Side-chain choices for a nanobody against a Paenibacillus aspartyl protease

A site that mixes nonpolar side chains, charged groups and exposed backbone poses a chemical problem: a binder must cover the greasy parts without leaving polar groups stranded from water. Here that site spans strands, a helix and loops of an aspartyl protease from Paenibacillus, and the binder is a nanobody. All structures and changes in binding are computed, not measured.

Target sequence: MKIDYINGLLQTSITITYKGKSIVIDKLVIDTGASHSLLSADIVSLIDVFFENSDEIVNSYGIGGEESSYRKMFQRVQLGDFEILNFKLDIGALHEHLDIHGLIGLDLLIAANMIIDLNKLAIYPAIIN

Starting nanobody: ELQLVESGGGLVQAGGSLTVSCAASGRDISTYDMAWSRQAPGKERELVAGITRGGITAWADTVKGRFTISRDNAKNTLYLQMNSLKPEDTAMYYCAAGESSGGLEESGYAYWGQGTQVTVSG

This is the structural model for those sequences.
Amino acid sequence: MKIDYINGLLQTSITITYKGKSIVIDKLVIDTGASHSLLSADIVSLIDVFFENSDEIVNSYGIGGEESSYRKMFQRVQLGDFEILNFKLDIGALHEHLDIHGLIGLDLLIAANMIIDLNKLAIYPAIIN
Amino acid sequence: ELQLVESGGGLVQAGGSLTVSCAASGRDISTYDMAWSRQAPGKERELVAGITRGGITAWADTVKGRFTISRDNAKNTLYLQMNSLKPEDTAMYYCAAGESSGGLEESGYAYWGQGTQVTVSG
Repeated sequence: MKIDYINGLLQTSITITYKGKSIVIDKLVIDTGASHSLLSADIVSLIDVFFENSDEIVNSYGIGGEESSYRKMFQRVQLGDFEILNFKLDIGALHEHLDIHGLIGLDLLIAANMIIDLNKLAIYPAIIN
Repeated sequence: ELQLVESGGGLVQAGGSLTVSCAASGRDISTYDMAWSRQAPGKERELVAGITRGGITAWADTVKGRFTISRDNAKNTLYLQMNSLKPEDTAMYYCAAGESSGGLEESGYAYWGQGTQVTVSG
């Protein structure tokens, strides 16, 4: 799938599904320096994703500095043609001046076997042969 | 004051397609999050698709791959393209708009139309 190069950042989108509701989240920065993906709490609230007392609380570090986040199980996560079921992603606040909706980290990139092709500005799975 | 009027409902055979429209007046929809909701007889209203003013789209799994929400801010109109229609899609379809974060959360929508009936036979 094509990715965008905007303000020095590689950006793409995913589709997530939570309890029978789906949303396309754009402005996701590809960040190979992040161990875990992080989604904006404001955006995921559009499909009723909210913190619950049973959720795991996670401390994270990355582009936005230190933040507390919570971990949520998603019924489905789709990146291009790649789809993974019952996958956990972190939810938290992002710095508003970044004008992004989240980070795609190594957890998702490795699970999808992704190649980041900087020449074509594209990501695709390494299922070649 | 924002007013919403749905049109394009009717009788369609199962497997068929239909587009419903929502004409807005009184205000420009470019600053509103918008959605389509439906209510079948004896059932609660459910949001089936939403589109934010920034173009983020959300949908219920029951319509995944069959319904497409779109907006044309220049015509002040919201659309729902419905394909592969099933008898269970029979309902009154309502256009909704809100100034708050809308998505598929009903409390985000303060303005509602009167609805257009979609009936799927077969």

Numbering runs sequentially along each chain, with no antibody scheme. Each mutant alters the binder and is compared with the running best, initially the starting nanobody.

Is A58→S expected to be affinity-enhancing or affinity-reducing?

Result: Expected to be neither, so A58 stays. This CDR2 alanine rests against target I23, and serine does the same. The extra hydroxyl appears to be tolerated without adding anything.

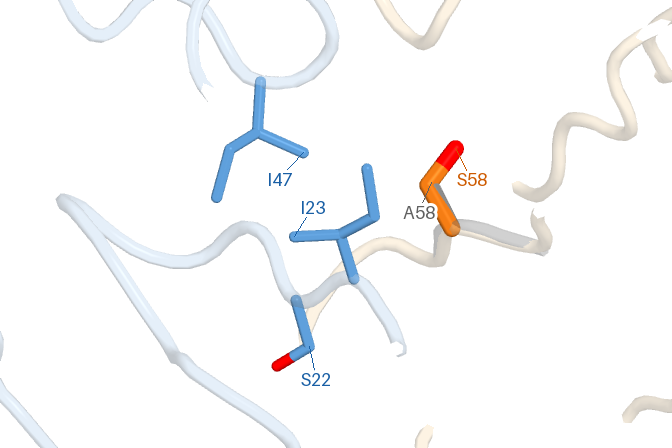
A58→S, with the old side chain in gray, the new one in orange, and target S22, I23 and I47 in blue. In every panel, a dashed line is a polar contact in that particular model; the text counts only contacts that most of the models share.

L104→F: good idea or bad idea for binding?

Result: Bad idea here; predicted binding drops sharply, and L104 stays. This CDR3 leucine lies against target K21, while its backbone hydrogen-bonds to K21 and to the backbone of target L46. The mutant cannot be placed reliably on the target, so contacts do not explain the drop.

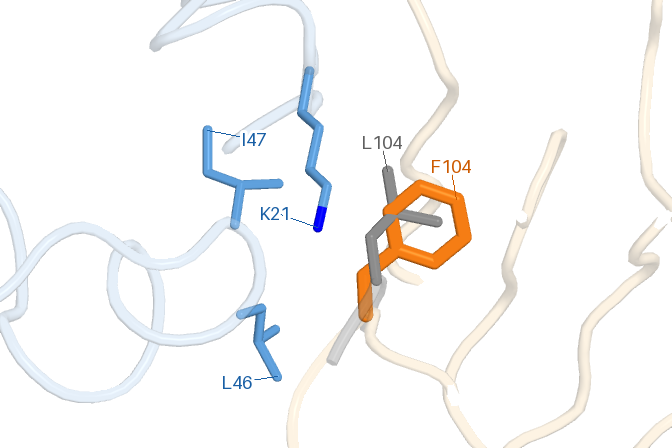
L104→F beside target K21, L46 and I47.

Would W59→M likely compromise the binder's hold on the target?

Result: Yes, probably severely, so W59 stays. In CDR2, this tryptophan covers target strand residues T15, S22 and V24 and shares a backbone hydrogen bond with S22. No dependable complex emerges with methionine, whose flexible chain may be a poor substitute for a broad, flat ring system.

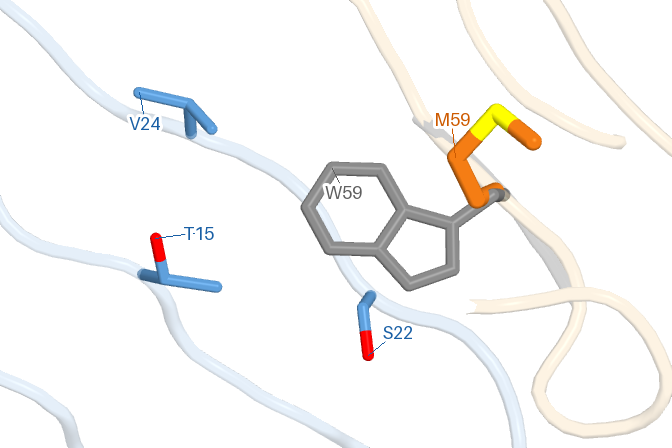
W59→M laid onto the earlier design's pose, with target T15, S22 and V24.

Is I56→G expected to raise or lower affinity?

Result: Expected to lower it greatly, so I56 stays. The CDR2 isoleucine nestles against target I23 and I43, whereas the mutant has no convincing bound arrangement. Glycine removes the nonpolar side chain and loosens the backbone, and either could contribute.

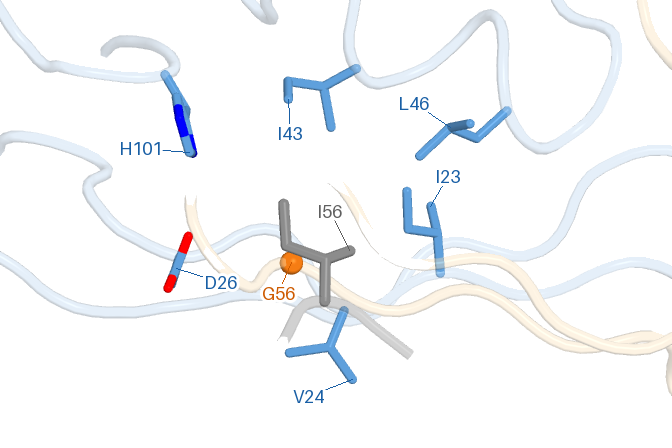
I56→G among target residues including I23, I43 and L46.

Is G103→L a good or a bad idea for binding?

Result: Good idea; predicted affinity rises, and this mutant becomes the running best. The CDR3 glycine only grazes L46 on the target helix. Leucine presses against it and takes over the backbone hydrogen bond that binder L104 made there. Burying one leucine against another plausibly supplies the gain.

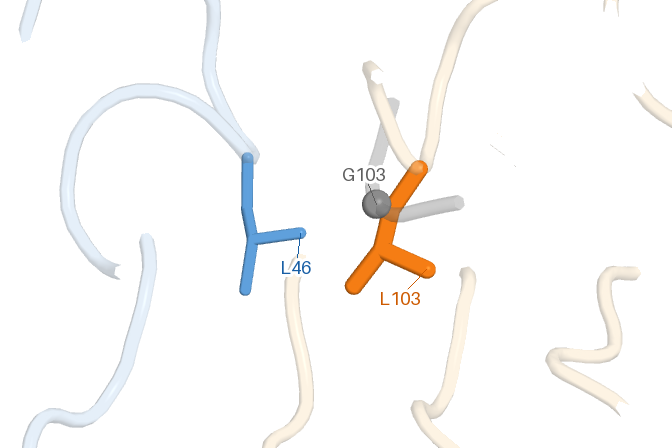
G103→L next to target L46.

Would W59→T be likely to loosen the binder's grip?

Result: Yes, the grip probably weakens, and W59 is kept. Threonine preserves the backbone hydrogen bond with target S22 but gives up the packing across T15, S22 and V24. This suggests that the large side chain contributes something backbone pairing cannot replace.

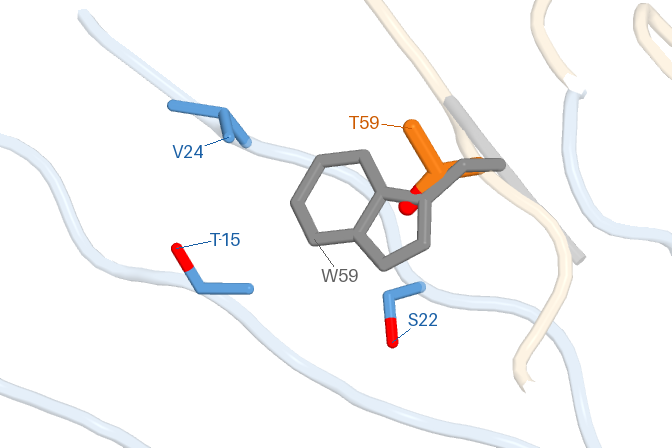
W59→T with target T15, S22 and V24.

Is W59→Y expected to enhance or reduce affinity?

Result: Expected to reduce it steeply, leaving the running best unchanged. Where tryptophan spans target T15, S22 and V24, tyrosine yields no trustworthy binding geometry. An aromatic ring alone seems insufficient, perhaps because tryptophan's size and shape matter.

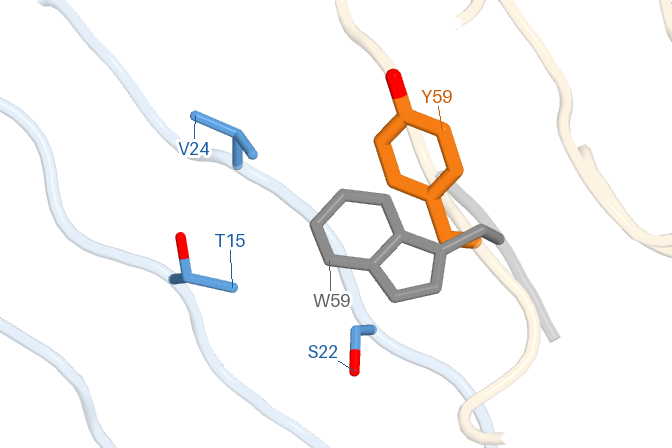
W59→Y near target T15, S22 and V24.

I56→G, now with binder L103 present: good idea or bad idea?

Result: Bad idea; modelled binding falls heavily, and I56 remains. In this running best, isoleucine touches target L46 as well as I23 and I43. With glycine the complex is again uncertain, so binder L103 apparently cannot make up for the missing side chain.

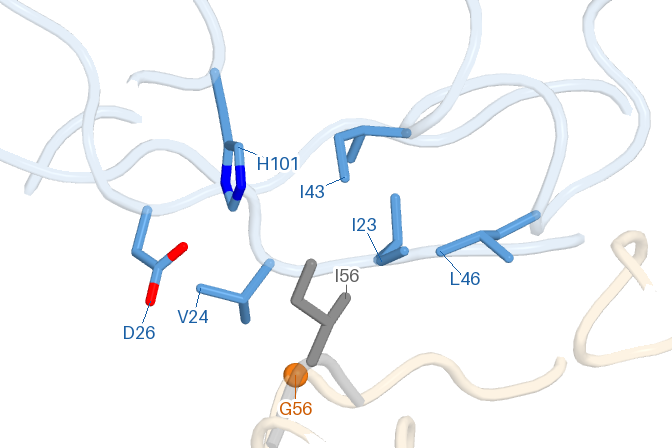
I56→G with nearby target residues, including I23, I43 and L46.

Would D28→T likely compromise the hold on the target?

Result: Unlikely; the hold probably stays about the same, and D28 is retained. Neither residue makes lasting contact with the target from this CDR1 position, which may be why removing the charge matters little.

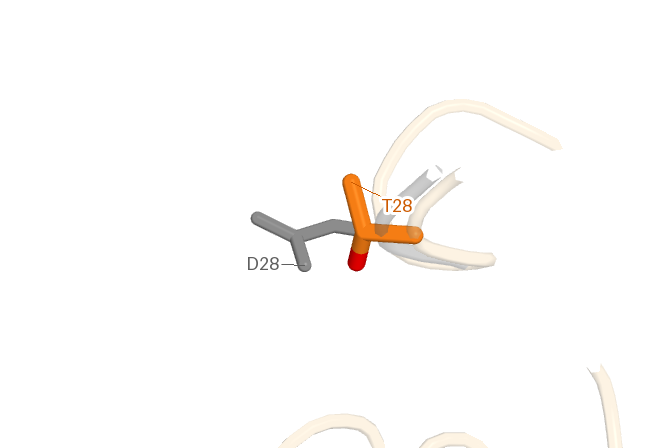
D28→T, with no target residue close enough to draw.

Is G102→E expected to strengthen or weaken binding?

Result: Expected to weaken it, so the replacement is dropped. This CDR3 glycine lightly brushes target S45, L46 and D48. Glutamate reaches target D48 and F50 but brings its negative charge close to that of D48, while binder E105 loses its packing against D48. Repulsion plausibly outweighs the added contact.

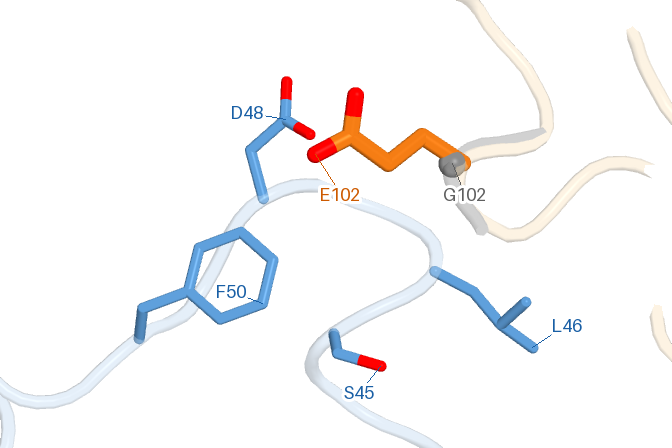
G102→E with target S45, L46, D48 and F50.

G102→S: a good or a bad move for binding?

Result: A good move; computed affinity improves, and S102 joins L103 in the running best. Glycine's glancing contacts give way to a hydrogen bond with target D48. Binder E105 loses its packing on D48 here too, so that loss alone is unlikely to explain the glutamate result. A small, neutral hydrogen-bond donor seems to suit this carboxylate.

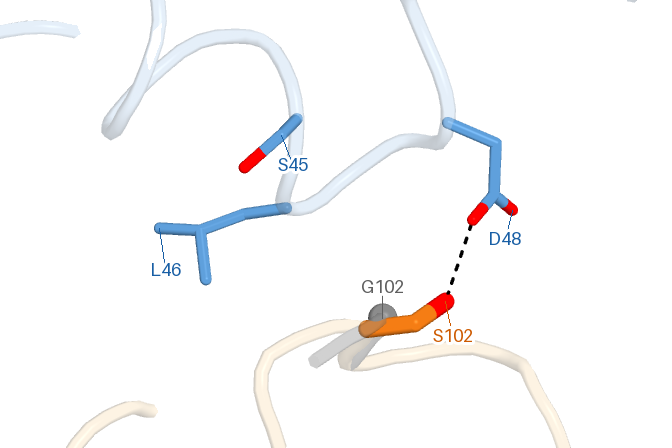
G102→S beside target S45, L46 and D48.

Is I56→T likely to weaken the binder's hold?

Result: Unlikely; the predicted hold barely changes, and I56 stays. Threonine keeps the contact with target I23 but loses the one with I43. Set beside the glycine mutants, this suggests that a branched side chain reaching I23 is enough, even if partly polar.

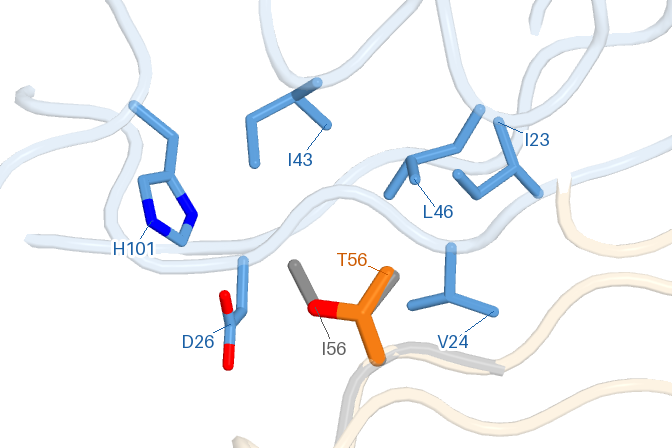
I56→T near target residues including I23, I43 and L46.

Is T57→E expected to be affinity-enhancing or affinity-reducing?

Result: Expected to be neither, so T57 remains. Both residues form a backbone-to-backbone hydrogen bond from CDR2 to target V24. That bond does not involve the side chain, which probably accounts for the tolerance.

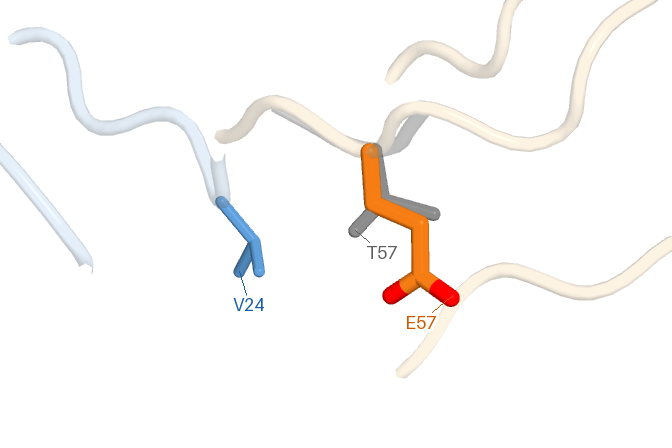
T57→E alongside target V24.

L104→F, now with binder S102 and L103 present: good idea or bad idea?

Result: Good idea; predicted affinity climbs, and F104 enters the running best. Leucine leans on target K21, whereas phenylalanine also reaches target I47. Binder S101 gains a hydrogen bond from its backbone to target S45, and binder S102 gains one to the backbone of target L46. Binder E105 loses a salt bridge with target K21 but also escapes the like charge of target D48.

The same replacement is strongly unfavorable in the predictions for the starting nanobody. Its new neighbors may position the loop to accommodate the ring, although no mutant shows whether S102, L103 or both are needed.

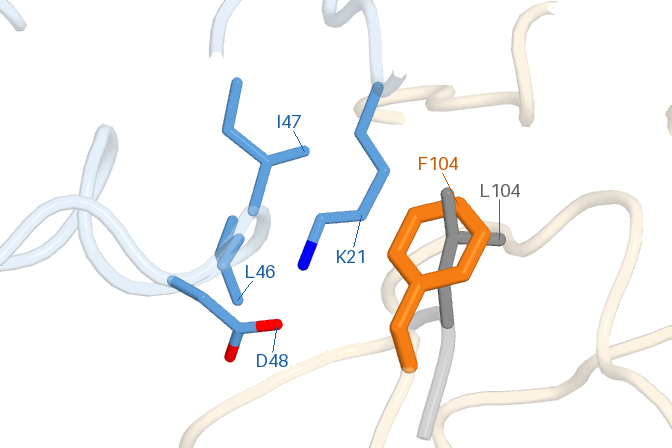
L104→F with target K21, L46, I47 and D48.

Would W59→Y likely compromise the hold with this revised CDR3?

Result: Yes, it likely would, and W59 stays. Tyrosine retains the backbone hydrogen bond with target S22 but loses the packing over T15, S22 and V24. Binder D61 now hydrogen-bonds to S22 and binder K64 rests against it, while the bonds from binder S101 to target S45 and from binder S102 to target L46 disappear. The new contacts apparently fail to repay these losses.

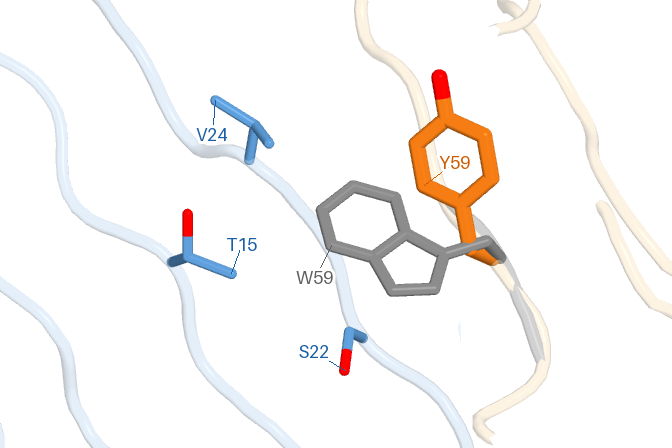
W59→Y shown with target T15, S22 and V24.

Is F104→Y expected to raise or lower affinity?

Result: Expected to lower it drastically, so F104 is kept. Phenylalanine fits against target K21 and I47, but the tyrosine mutant has no reliable placement. Its hydroxyl might be crowded or buried without a partner, though there are no contacts to confirm this.

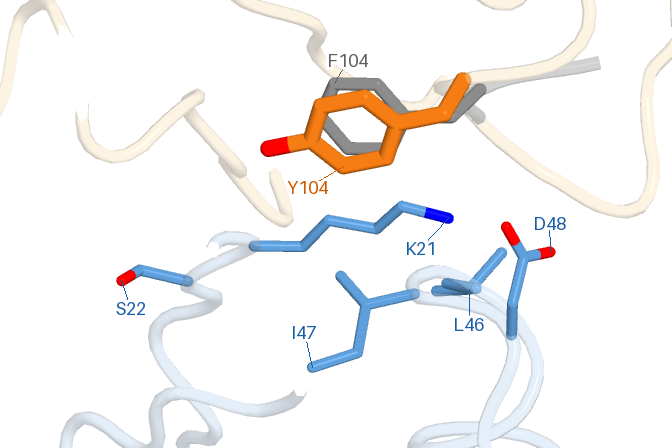
F104→Y among target K21, S22, L46, I47 and D48.

The overall best carries G102→S/G103→L/L104→F. It is predicted to bind far better than the starting nanobody, and its interface is modelled with confidence.

Final nanobody: ELQLVESGGGLVQAGGSLTVSCAASGRDISTYDMAWSRQAPGKERELVAGITRGGITAWADTVKGRFTISRDNAKNTLYLQMNSLKPEDTAMYYCAAGESSSLFEESGYAYWGQGTQVTVSG

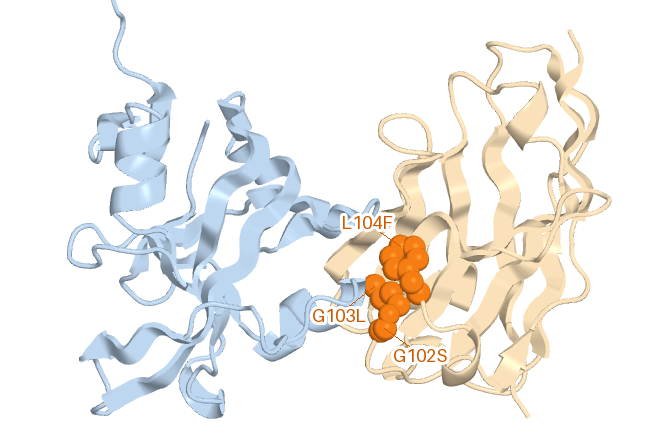
The whole final complex, with the target pale blue, the binder pale orange, and side chains that differ from the start as orange spheres.

The predictions favor a binder that engages both the strands and the helix of this site. Binder T57, W59 and framework residue D61 pair their backbones with target V24, S22 and G20, respectively. Position 59 favors tryptophan spread over target T15, S22 and V24, and position 56 favors a side chain that reaches target I23, whether isoleucine or threonine. Binder positions 57 and 58 tolerate glutamate and serine, respectively.

Around the helix, the predictions favor a small hydrogen-bond donor at binder position 102 for target D48, leucine at 103 against target L46 and, with those neighbors present, phenylalanine at 104 against target K21 and I47. They argue against glycine at binder position 56, against methionine, threonine or tyrosine at 59, against a negative charge at 102, and against adding a hydroxyl to the ring at 104.